The target, a GyrI-like small molecule binding domain-containing protein from Bacillota (possibly a single domain of it): MKVEWRKQEKEFYIASKKGALLEIPTYQYLLIAGQGDPNGEGFGQAVQALYSFSYGIKMGLKKRTLPEANDYTVFPLEGIWTTTNARAVTEVLDKNDLQYQIMIRQPDFVTAAYVAEIRQEKSGTPLIDQVQFTTLTDGLAYQMLHIGPYDEEAATFQKMEANLAEQGLKKRLLAGYHHREIYLSDPRRTAPEKMKTTLRLFVESQ

The starting binder, a nanobody: QVQLQESGGGLVQAGGSLRLSCAASGNIDDIISEGWYRQAPGKEREFVAAIFYLGATLYADSVKGRFTISRDNAKNTVYLQMNSLKPEDTAVYYCASLDRGYWGQGTQVTVSS

Predicted structure:
């Protein structure tokens, strides 16, 4: 059966507008760290590396193994975000202070040995050697669908934080990162007011 | 529903060029990844080129340097510019949404020697 995250894991990826509390399991990712303005060249090159690698894995598995057992839809791009300036997180965002890890989840049947084979095949791709294959566990999380441009996310986060306070929950860092974004729209093709992004806060009991 | 409509196929001499178009319509706001596959008679459908989030691209080795994928965001149209065409490029070319699983009807490209 083909793994279709839009159907089989919808609640993890396509958040409700009202928000929902979820327990997020351990997933494995192709992941690359970066810093600075995501509108810069470095971010675009990292995205290029992740997509080249992820589709290399998908297409190579289809050729080498039982296609029905390993067929899947490539997962959406995700990012976890923080800032180098601890005081700037809530008031004034300088995009040059951003730190991020962007990633594409890999299904459980993708092995480290196979990832290493595809890395060799992609050796000419810029930044490919900086892409890591690793696991992350978000754990208890609260997520909400943001509809609109990325620079309006602060209003959605404020609503999420108010909802957490009402539920006796507080934000938690994941390895120093403040939140996850799951990108459901491409800003180059989707009008800003129609863009969809799942925003996820890592949480714990107060 | 999403509809994908290919156009621009035809008969061309080896060494020539064609540009294929894929216009997307319907509920298209969540499409991120689009691309081209091709199928020659008696062969399996094979990947040609794709364009992803923020314009990231991928090409099959057999077409690198000869084919270019691009997108016109205002028209919701993906293009495949095919240069230096060879007889082995003869196939039905399909536009697809790689992340949504929608396919066009296909357009025939025939490259004569």
């Amino acid at each position: 059966m083909k793994v279709e995250w839009r159907k089989q894991e919808k609640e993890f990826y396509i958040a409700s507008k009202k928000g929902a509390l979820l327990e997020i399991p351990t997933y494995q990712y192709l992941l690359i760290a970066g810093q600075g303005d995501p509108n810069g060249e470095g971010f675009g090159q990292a995205v290029q590396a992740l997509y080249s690698f992820s589709y290399g894995i998908k297409m190579g598995l289809k050729k080498r193994t039982l296609p029905e057992a390993n067929d899947y839809t490539v997962f959406p791009l995700e990012g976890i975000w923080t800032t180098t300036n601890a005081r700037a997180v809530t008031e004034v965002l300088d995009k040059n202070d951003l730190q991020y890890q962007i990633m594409i989840r890999q299904p459980d049947f993708v092995t480290a040995a196979y990832v290493a084979e595809i890395r060799q095949e992609k050796s000419g791709t810029p930044l490919i050697d900086q892409v890591q294959f690793t696991t992350l566990t978000d754990g208890l999380a609260y997520q909400m669908l943001h509809i609109g441009p990325y620079d309006e996310e602060a209003a959605t986060f404020q609503k999420m934080e108010a909802n957490l306070a009402e539920q006796g929950l507080k934000k938690r860092l994941l390895a120093g990162y403040h939140h996850r974004e799951i990108y459901l729209s491409d800003p180059r093709r989707t009008a800003p007011e129609k863009m969809k992004t799942t925003l996820r806060l890592f949480v714990e009991s107060q | 529903q999403v509809q994908l409509q290919e156009s621009g196929g035809g008969l061309v001499q080896a060494g020539g060029s064609l540009r294929l178009s894929c216009a997307a319509s319907g509920n298209i706001d969540d499409i991120i990844s689009e691309g081209w596959y091709r199928q020659a008679p008696g062969k399996e459908r094979e990947f040609v080129a794709a364009i992803f989030y923020l314009g990231a691209t991928l090409y099959a080795d057999s077409v690198k340097g000869r084919f270019t994928i691009s997108r016109d965001n205002a028209k919701n149209t993906v293009y495949l510019q095919m240069n230096s065409l060879k007889p082995e490029d003869t196939a039905v070319y399909y536009c697809a949404s790689l992340d949504r699983g929608y396919w066009g009807q296909g357009t025939q490209v025939t490259v004569s020697s």

The site spanned a helical face of the target, carrying Q48, Y51, Y55 and M59, and a neighbouring loop running from L184 to T190. The nanobody's CDR1 lay mainly along that loop, CDR2 reached both loop and helices, and CDR3 met the target's Y55 and R6. Numbering is sequential along each chain and follows no antibody scheme. Every structure and binding outcome here was computed, and none was measured.

## Candidate 1: T57S

The binder's T57, in CDR2, hydrogen-bonded to the target's Q48 through backbone. With serine there, predicted affinity was essentially unchanged, and the starting design stayed in place. The bond persisted, which suggested that threonine's methyl group contributed little.

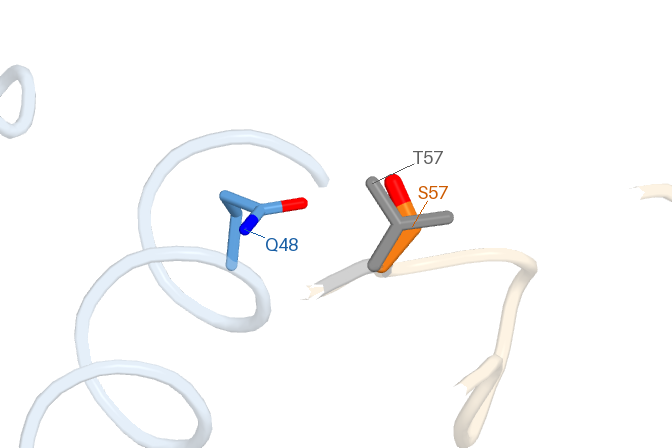
T57S beside the target's Q48, with the old side chain in gray, the new one in orange and target residues in blue. These views use one predicted model apiece and draw its polar contacts as dashes; the description keeps to bonds found in a majority of the models.

## Candidate 2: L54F

L54, also in CDR2, rested against the target's F43, P187 and R188 and made a backbone hydrogen bond with D186. The phenylalanine variant was predicted to bind worse and was dropped. It kept those contacts, reached the target's G44 and added a backbone bond with R188, so the contacts did not explain the loss.

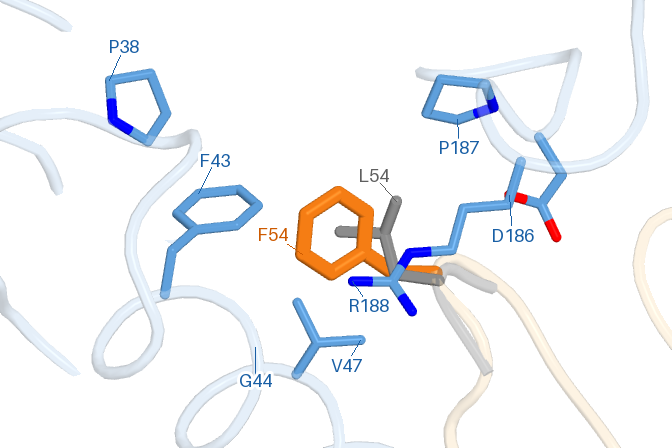
L54F with the target's F43, G44, P187 and R188.

## Candidate 3: L98T

In CDR3, L98 leaned on the target's Y55. Predicted affinity fell with threonine, so leucine stayed. T98 still touched Y55 and now hydrogen-bonded to it, while the binder's L54 lost its side-on contact with the target's R188. A small polar residue probably covered the aromatic ring less well than leucine had.

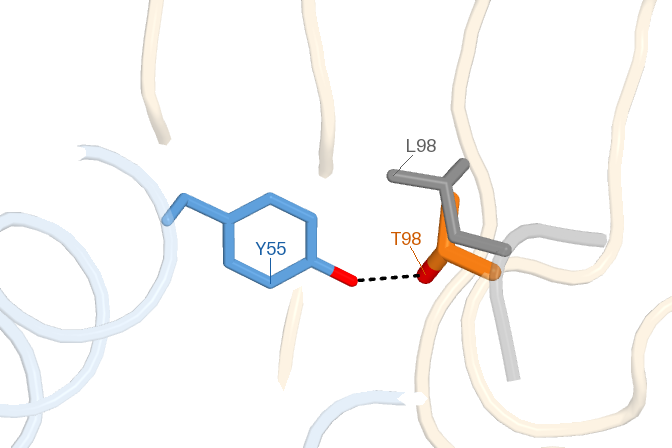
L98T next to the target's Y55.

## Candidate 4: D99L

The next CDR3 residue, D99, formed a salt bridge with the target's R6. This candidate was a far poorer predicted binder and was discarded. It could not be placed reliably on the target, leaving no new contacts to read. Leucine cannot pair with arginine's charge, which was a plausible cause.

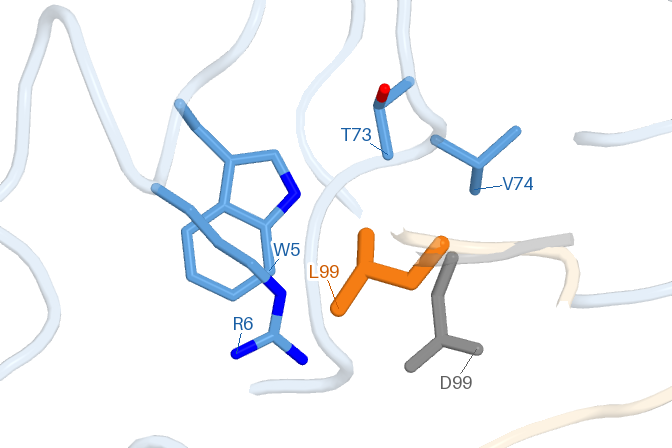
D99L laid onto the earlier design's pose, near the target's W5, R6 and T73.

## Candidate 5: D99F

This swap put an aromatic ring in place of the same aspartate, the partner of the target's R6. The result was predicted to bind far more weakly, and D99 was retained. Again no trustworthy pose emerged. Rings can stack against arginine, but the two swaps together suggested that hydrophobic bulk was no substitute for the acid.

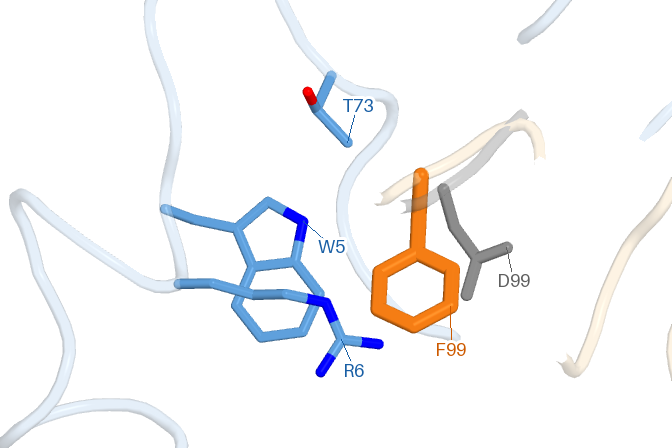
D99F superimposed on the earlier design's pose, with the target's W5, R6 and T73.

## Candidate 6: F52R+T57Y+L58I

All three swaps were in CDR2, where F52 touched the target's Y51 and Y55, T57 bonded to Q48, and L58 met M59. Predicted affinity fell steeply, and the set was dropped. The modelled placement was too uncertain to interpret. A charge beside the target's tyrosines or extra bulk at binder position 57 might have interfered, but no swap could be singled out.

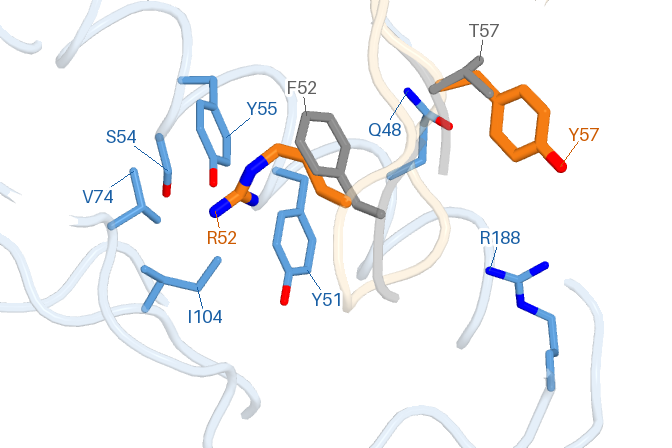
F52R and T57Y laid onto the earlier design's pose, near the target's Q48, Y51 and Y55.

## Candidate 7: A56I

The small CDR2 residue A56 sat against the target's Q48. Isoleucine made the design a poorer predicted binder, so alanine remained. I56 reached the target's V47 as well as Q48, and the binder's L58 picked up the target's Y55. Nothing in these contacts accounted for the decline, though a branched side chain may have fitted awkwardly so close to the helix.

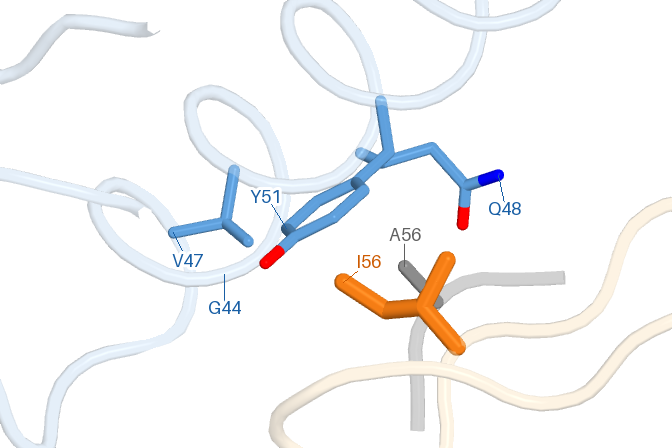
A56I among the target's G44, V47, Q48 and Y51.

## Candidate 8: Y53F

Y53 of CDR2 nestled among the target's V47, Y51, L77, Y183, D186 and P187, and hydrogen-bonded to Y150. The phenylalanine version was predicted to bind better and became the best design so far. Its ring kept the same neighbours and gave up only the bond to Y150. In this largely hydrophobic pocket, burying the hydroxyl may have cost more than the bond repaid.

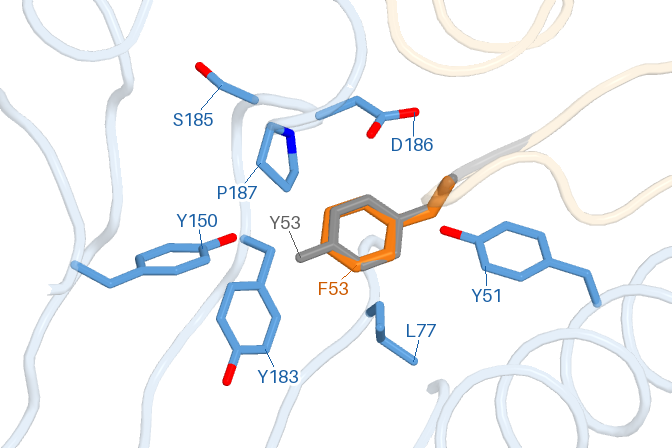
Y53F surrounded by the target's Y51, L77, Y150, Y183, D186 and P187.

## Candidate 9: I32Y

In the Y53F design, I32 of CDR1 lay along the target's L184, S185 and D186. With tyrosine, the binder was predicted to bind far worse, and the swap was rejected. Y32 left those residues for the target's R189, touching it and making a backbone hydrogen bond. The binder's I31 lost its own bond to R189, and F53 lost the target's V47. Despite some gains elsewhere, the ring seemed too large for isoleucine's place on the loop.

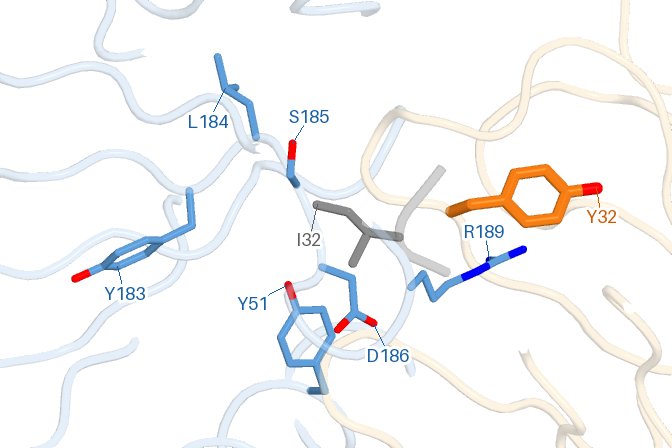
I32Y beside the target's L184, S185, D186 and R189.

## Candidate 10: D29Q+F53N+L58Y

Before these swaps, D29 in CDR1 made a backbone hydrogen bond with the target's T190, F53 filled its pocket, and L58 was now modelled against the target's S52 and Y55. Predicted affinity held about level, and the Y53F design remained the best so far.

Q29 kept the bond, while N53 touched only the target's Y51 and D186. Y58 extended its reach to the target's G56 and K122, hydrogen-bonding to the lysine. Gains along the helix may have offset a less well filled pocket, but the effects could not be separated.

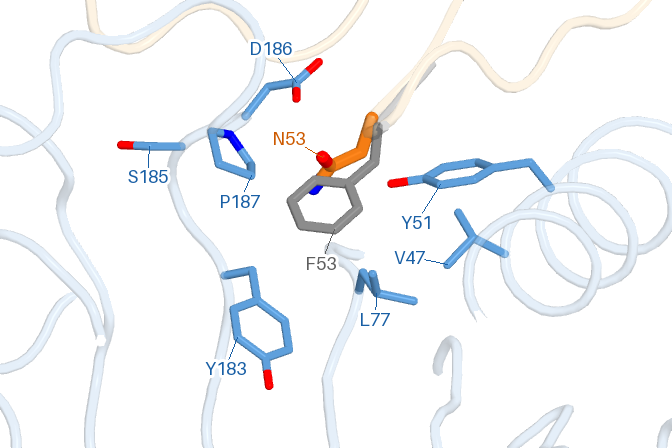
F53N with the target's V47, Y51, L77, Y183, D186 and P187.

## Candidate 11: R100L

R100 in CDR3 lay against the target's R6, bringing like charges together. Predicted affinity rose with leucine, and Y53F+R100L became the best design so far. L100 still touched R6. The swap probably removed repulsion while keeping a nonpolar surface against the arginine side chain.

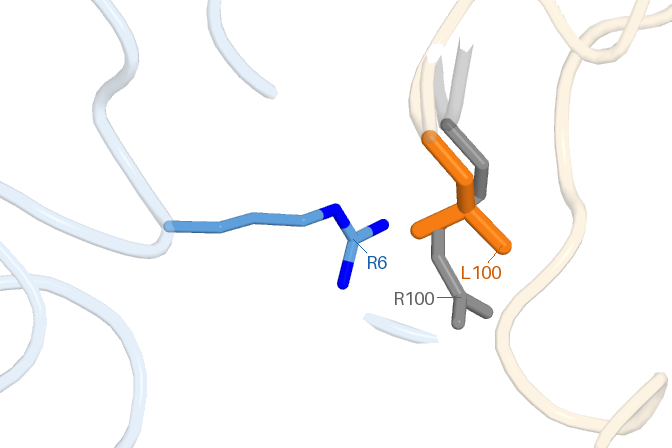
R100L next to the target's R6.

## Candidate 12: D29Q

This time the CDR1 swap was made alone, in a design where D29 only grazed the target's S185, T190 and K194. The candidate was predicted to bind more weakly and was set aside. Q29 made a backbone hydrogen bond with T190, and the binder's D99 gained one with the target's R6. These additions did not explain the result, but losing a negative charge near K194 might have.

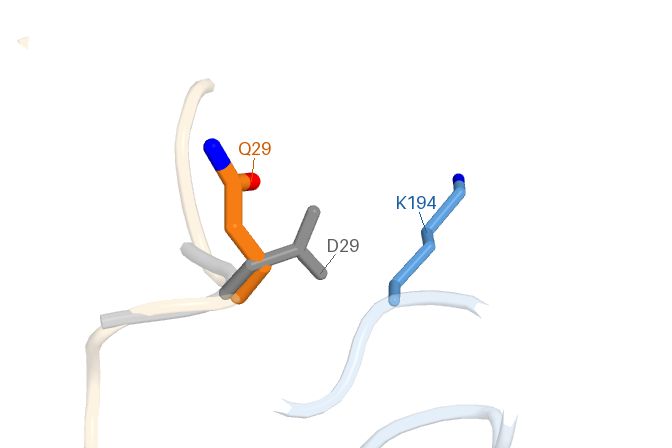
D29Q near the target's K194.

## Candidate 13: L100S

The recently introduced L100 rested on the target's R6. Serine gave a poorer predicted binder, so leucine was kept. S100 had no consistent contact with the target. Avoiding a positive charge thus seemed only part of this position's job, with enough length to reach R6 also mattering.

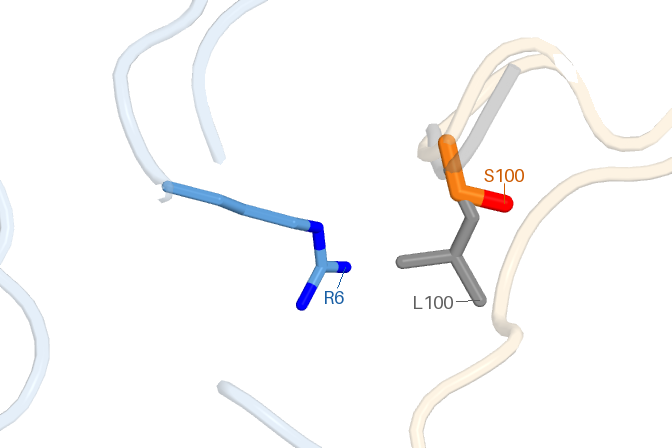
L100S beside the target's R6.

## Candidate 14: I28T+F52A+L58I

In CDR1, I28 only brushed the target's R189. In CDR2, F52 touched the target's Y51 and Y55, and L58 was now touching S52. The combination was predicted to bind more tightly, and all three swaps were carried into the best design so far.

T28 remained marginal, and A52 kept only Y51. I58 settled against Y51 and Y55, and the binder's A56 also reached Y51. Removing the ring may have let CDR2 sit closer to the helix, although no swap could be credited alone. L58I had also been part of candidate 6, so it did not ensure a gain.

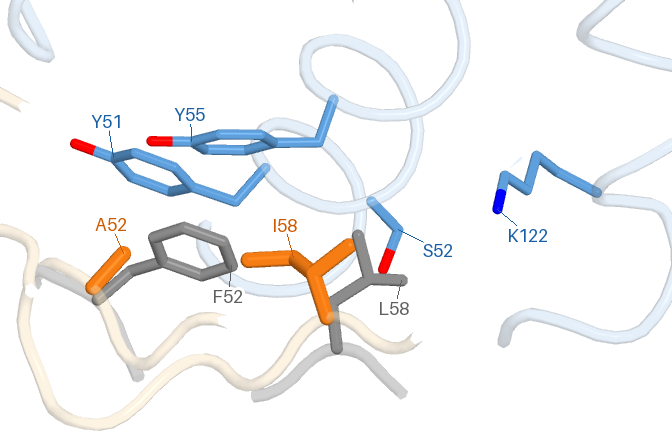
L58I and F52A with the target's Y51, S52, Y55 and K122.

## Candidate 15: A52Y

The new A52 touched the target's Y51, and this swap returned a ring to the position. Predicted affinity fell sharply, so alanine stayed. Y52 contacted the target's Y51 and Y55, much as phenylalanine had, and the binder's I58 gained the target's S52. The contacts offered no clear explanation. Since earlier designs accommodated phenylalanine, the trouble may have been the hydroxyl, or crowding now that I58 used the same tyrosines.

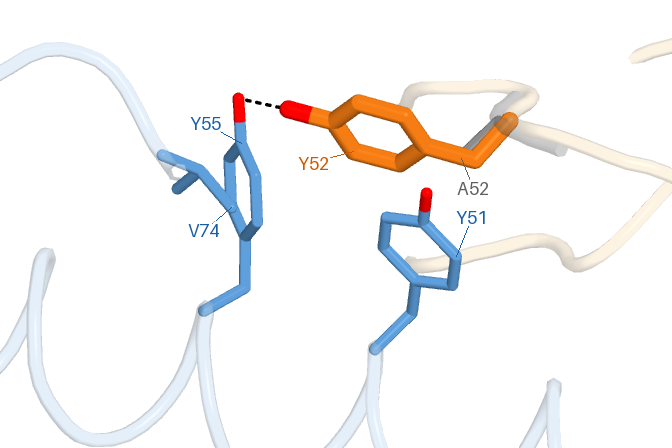
A52Y near the target's Y51, Y55 and V74.

## Candidate 16: D30I+G55M+I58V

D30 in CDR1 made a salt bridge with the target's K196 and a backbone hydrogen bond with R6. In CDR2, G55 skimmed the target's D186 and R188, while I58 lay on Y51 and Y55. This candidate was predicted to bind much worse and went no further.

I30 kept the backbone bond but lost the salt bridge, M55 leaned on R188, and V58 held both tyrosines. The missing charge pair was a likely contributor, though replacing a flexible glycine could also have strained CDR2.

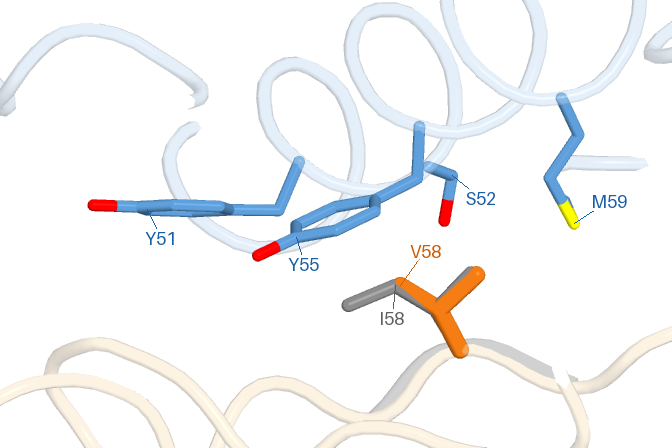
I58V with the target's Y51, S52, Y55 and M59.

## Candidate 17: I31N+I32P+A56G

In CDR1, I31 rested on the target's R189 and I32 on L184 and S185, while A56 in CDR2 met the target's Q48 and Y51. The swaps produced a much poorer predicted binder and were not kept.

N31 and P32 made backbone hydrogen bonds with R189 in place of the isoleucines' packing, and G56 scarcely reached Q48. The binder's D29 lost its contacts with the target's T190 and K194, while its S33 and L98 gained the target's Y55 and K58, respectively. CDR1 appeared to have shifted at the expense of nonpolar contact, though the blame could not be divided.

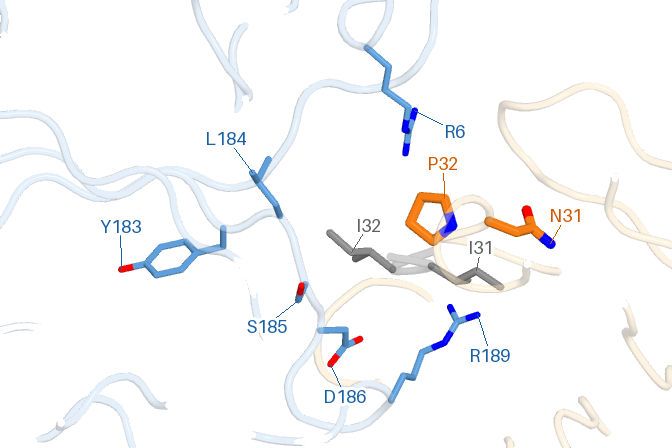
I32P and I31N along the target's L184, S185, D186 and R189.

## What the predictions favored

The best design overall was candidate 14, which carried I28T+F52A+Y53F+L58I+R100L. It was predicted to bind far better than the start, and its interface was modelled with confidence.

The final sequence: QVQLQESGGGLVQAGGSLRLSCAASGNTDDIISEGWYRQAPGKEREFVAAIAFLGATIYADSVKGRFTISRDNAKNTVYLQMNSLKPEDTAVYYCASLDLGYWGQGTQVTVSS

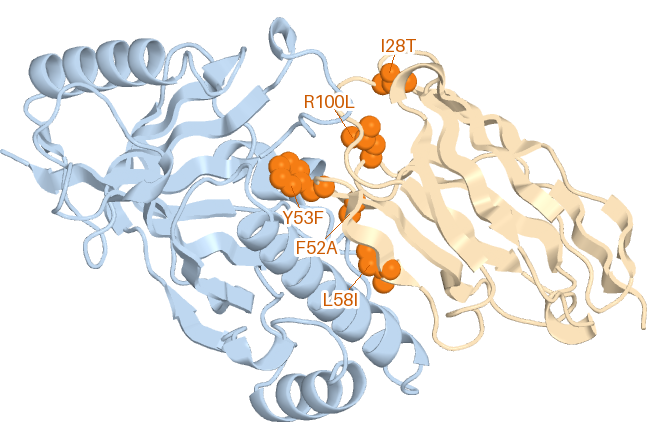
The whole final complex, with the target in pale blue, the binder in pale orange and side chains that differ from the start as orange spheres.

The predictions favored closely fitted nonpolar side chains at the centre of the site. Phenylalanine at binder position 53 suited the pocket formed by the target's Y51, L77, Y183 and P187. The binder's A52, A56, I58 and L98 covered the target's Y51 and Y55, with A52 and I58 supported only as part of a group. Its I31, I32 and L54 lined the target's loop from L184 to R189.

Around that centre, the predictions favored acidic residues facing the target's positive charges. In the final model, the binder's D29 paired with the target's K194, D30 with K196, and E34, which was never varied, with R189. Near the target's R6, aspartate was preferred at binder position 99, although its salt bridge was not seen in the final model, and leucine was preferred over arginine or serine at 100.

The predictions argued against tyrosine at binder positions 32 and 52, extra bulk at 54 and 56, threonine at 98, hydrophobic replacements for D99, and a positive charge beside the target's R6. Added contacts or hydrogen bonds often came with lower predicted affinity, so side chains that matched the site in size and charge were the better guide.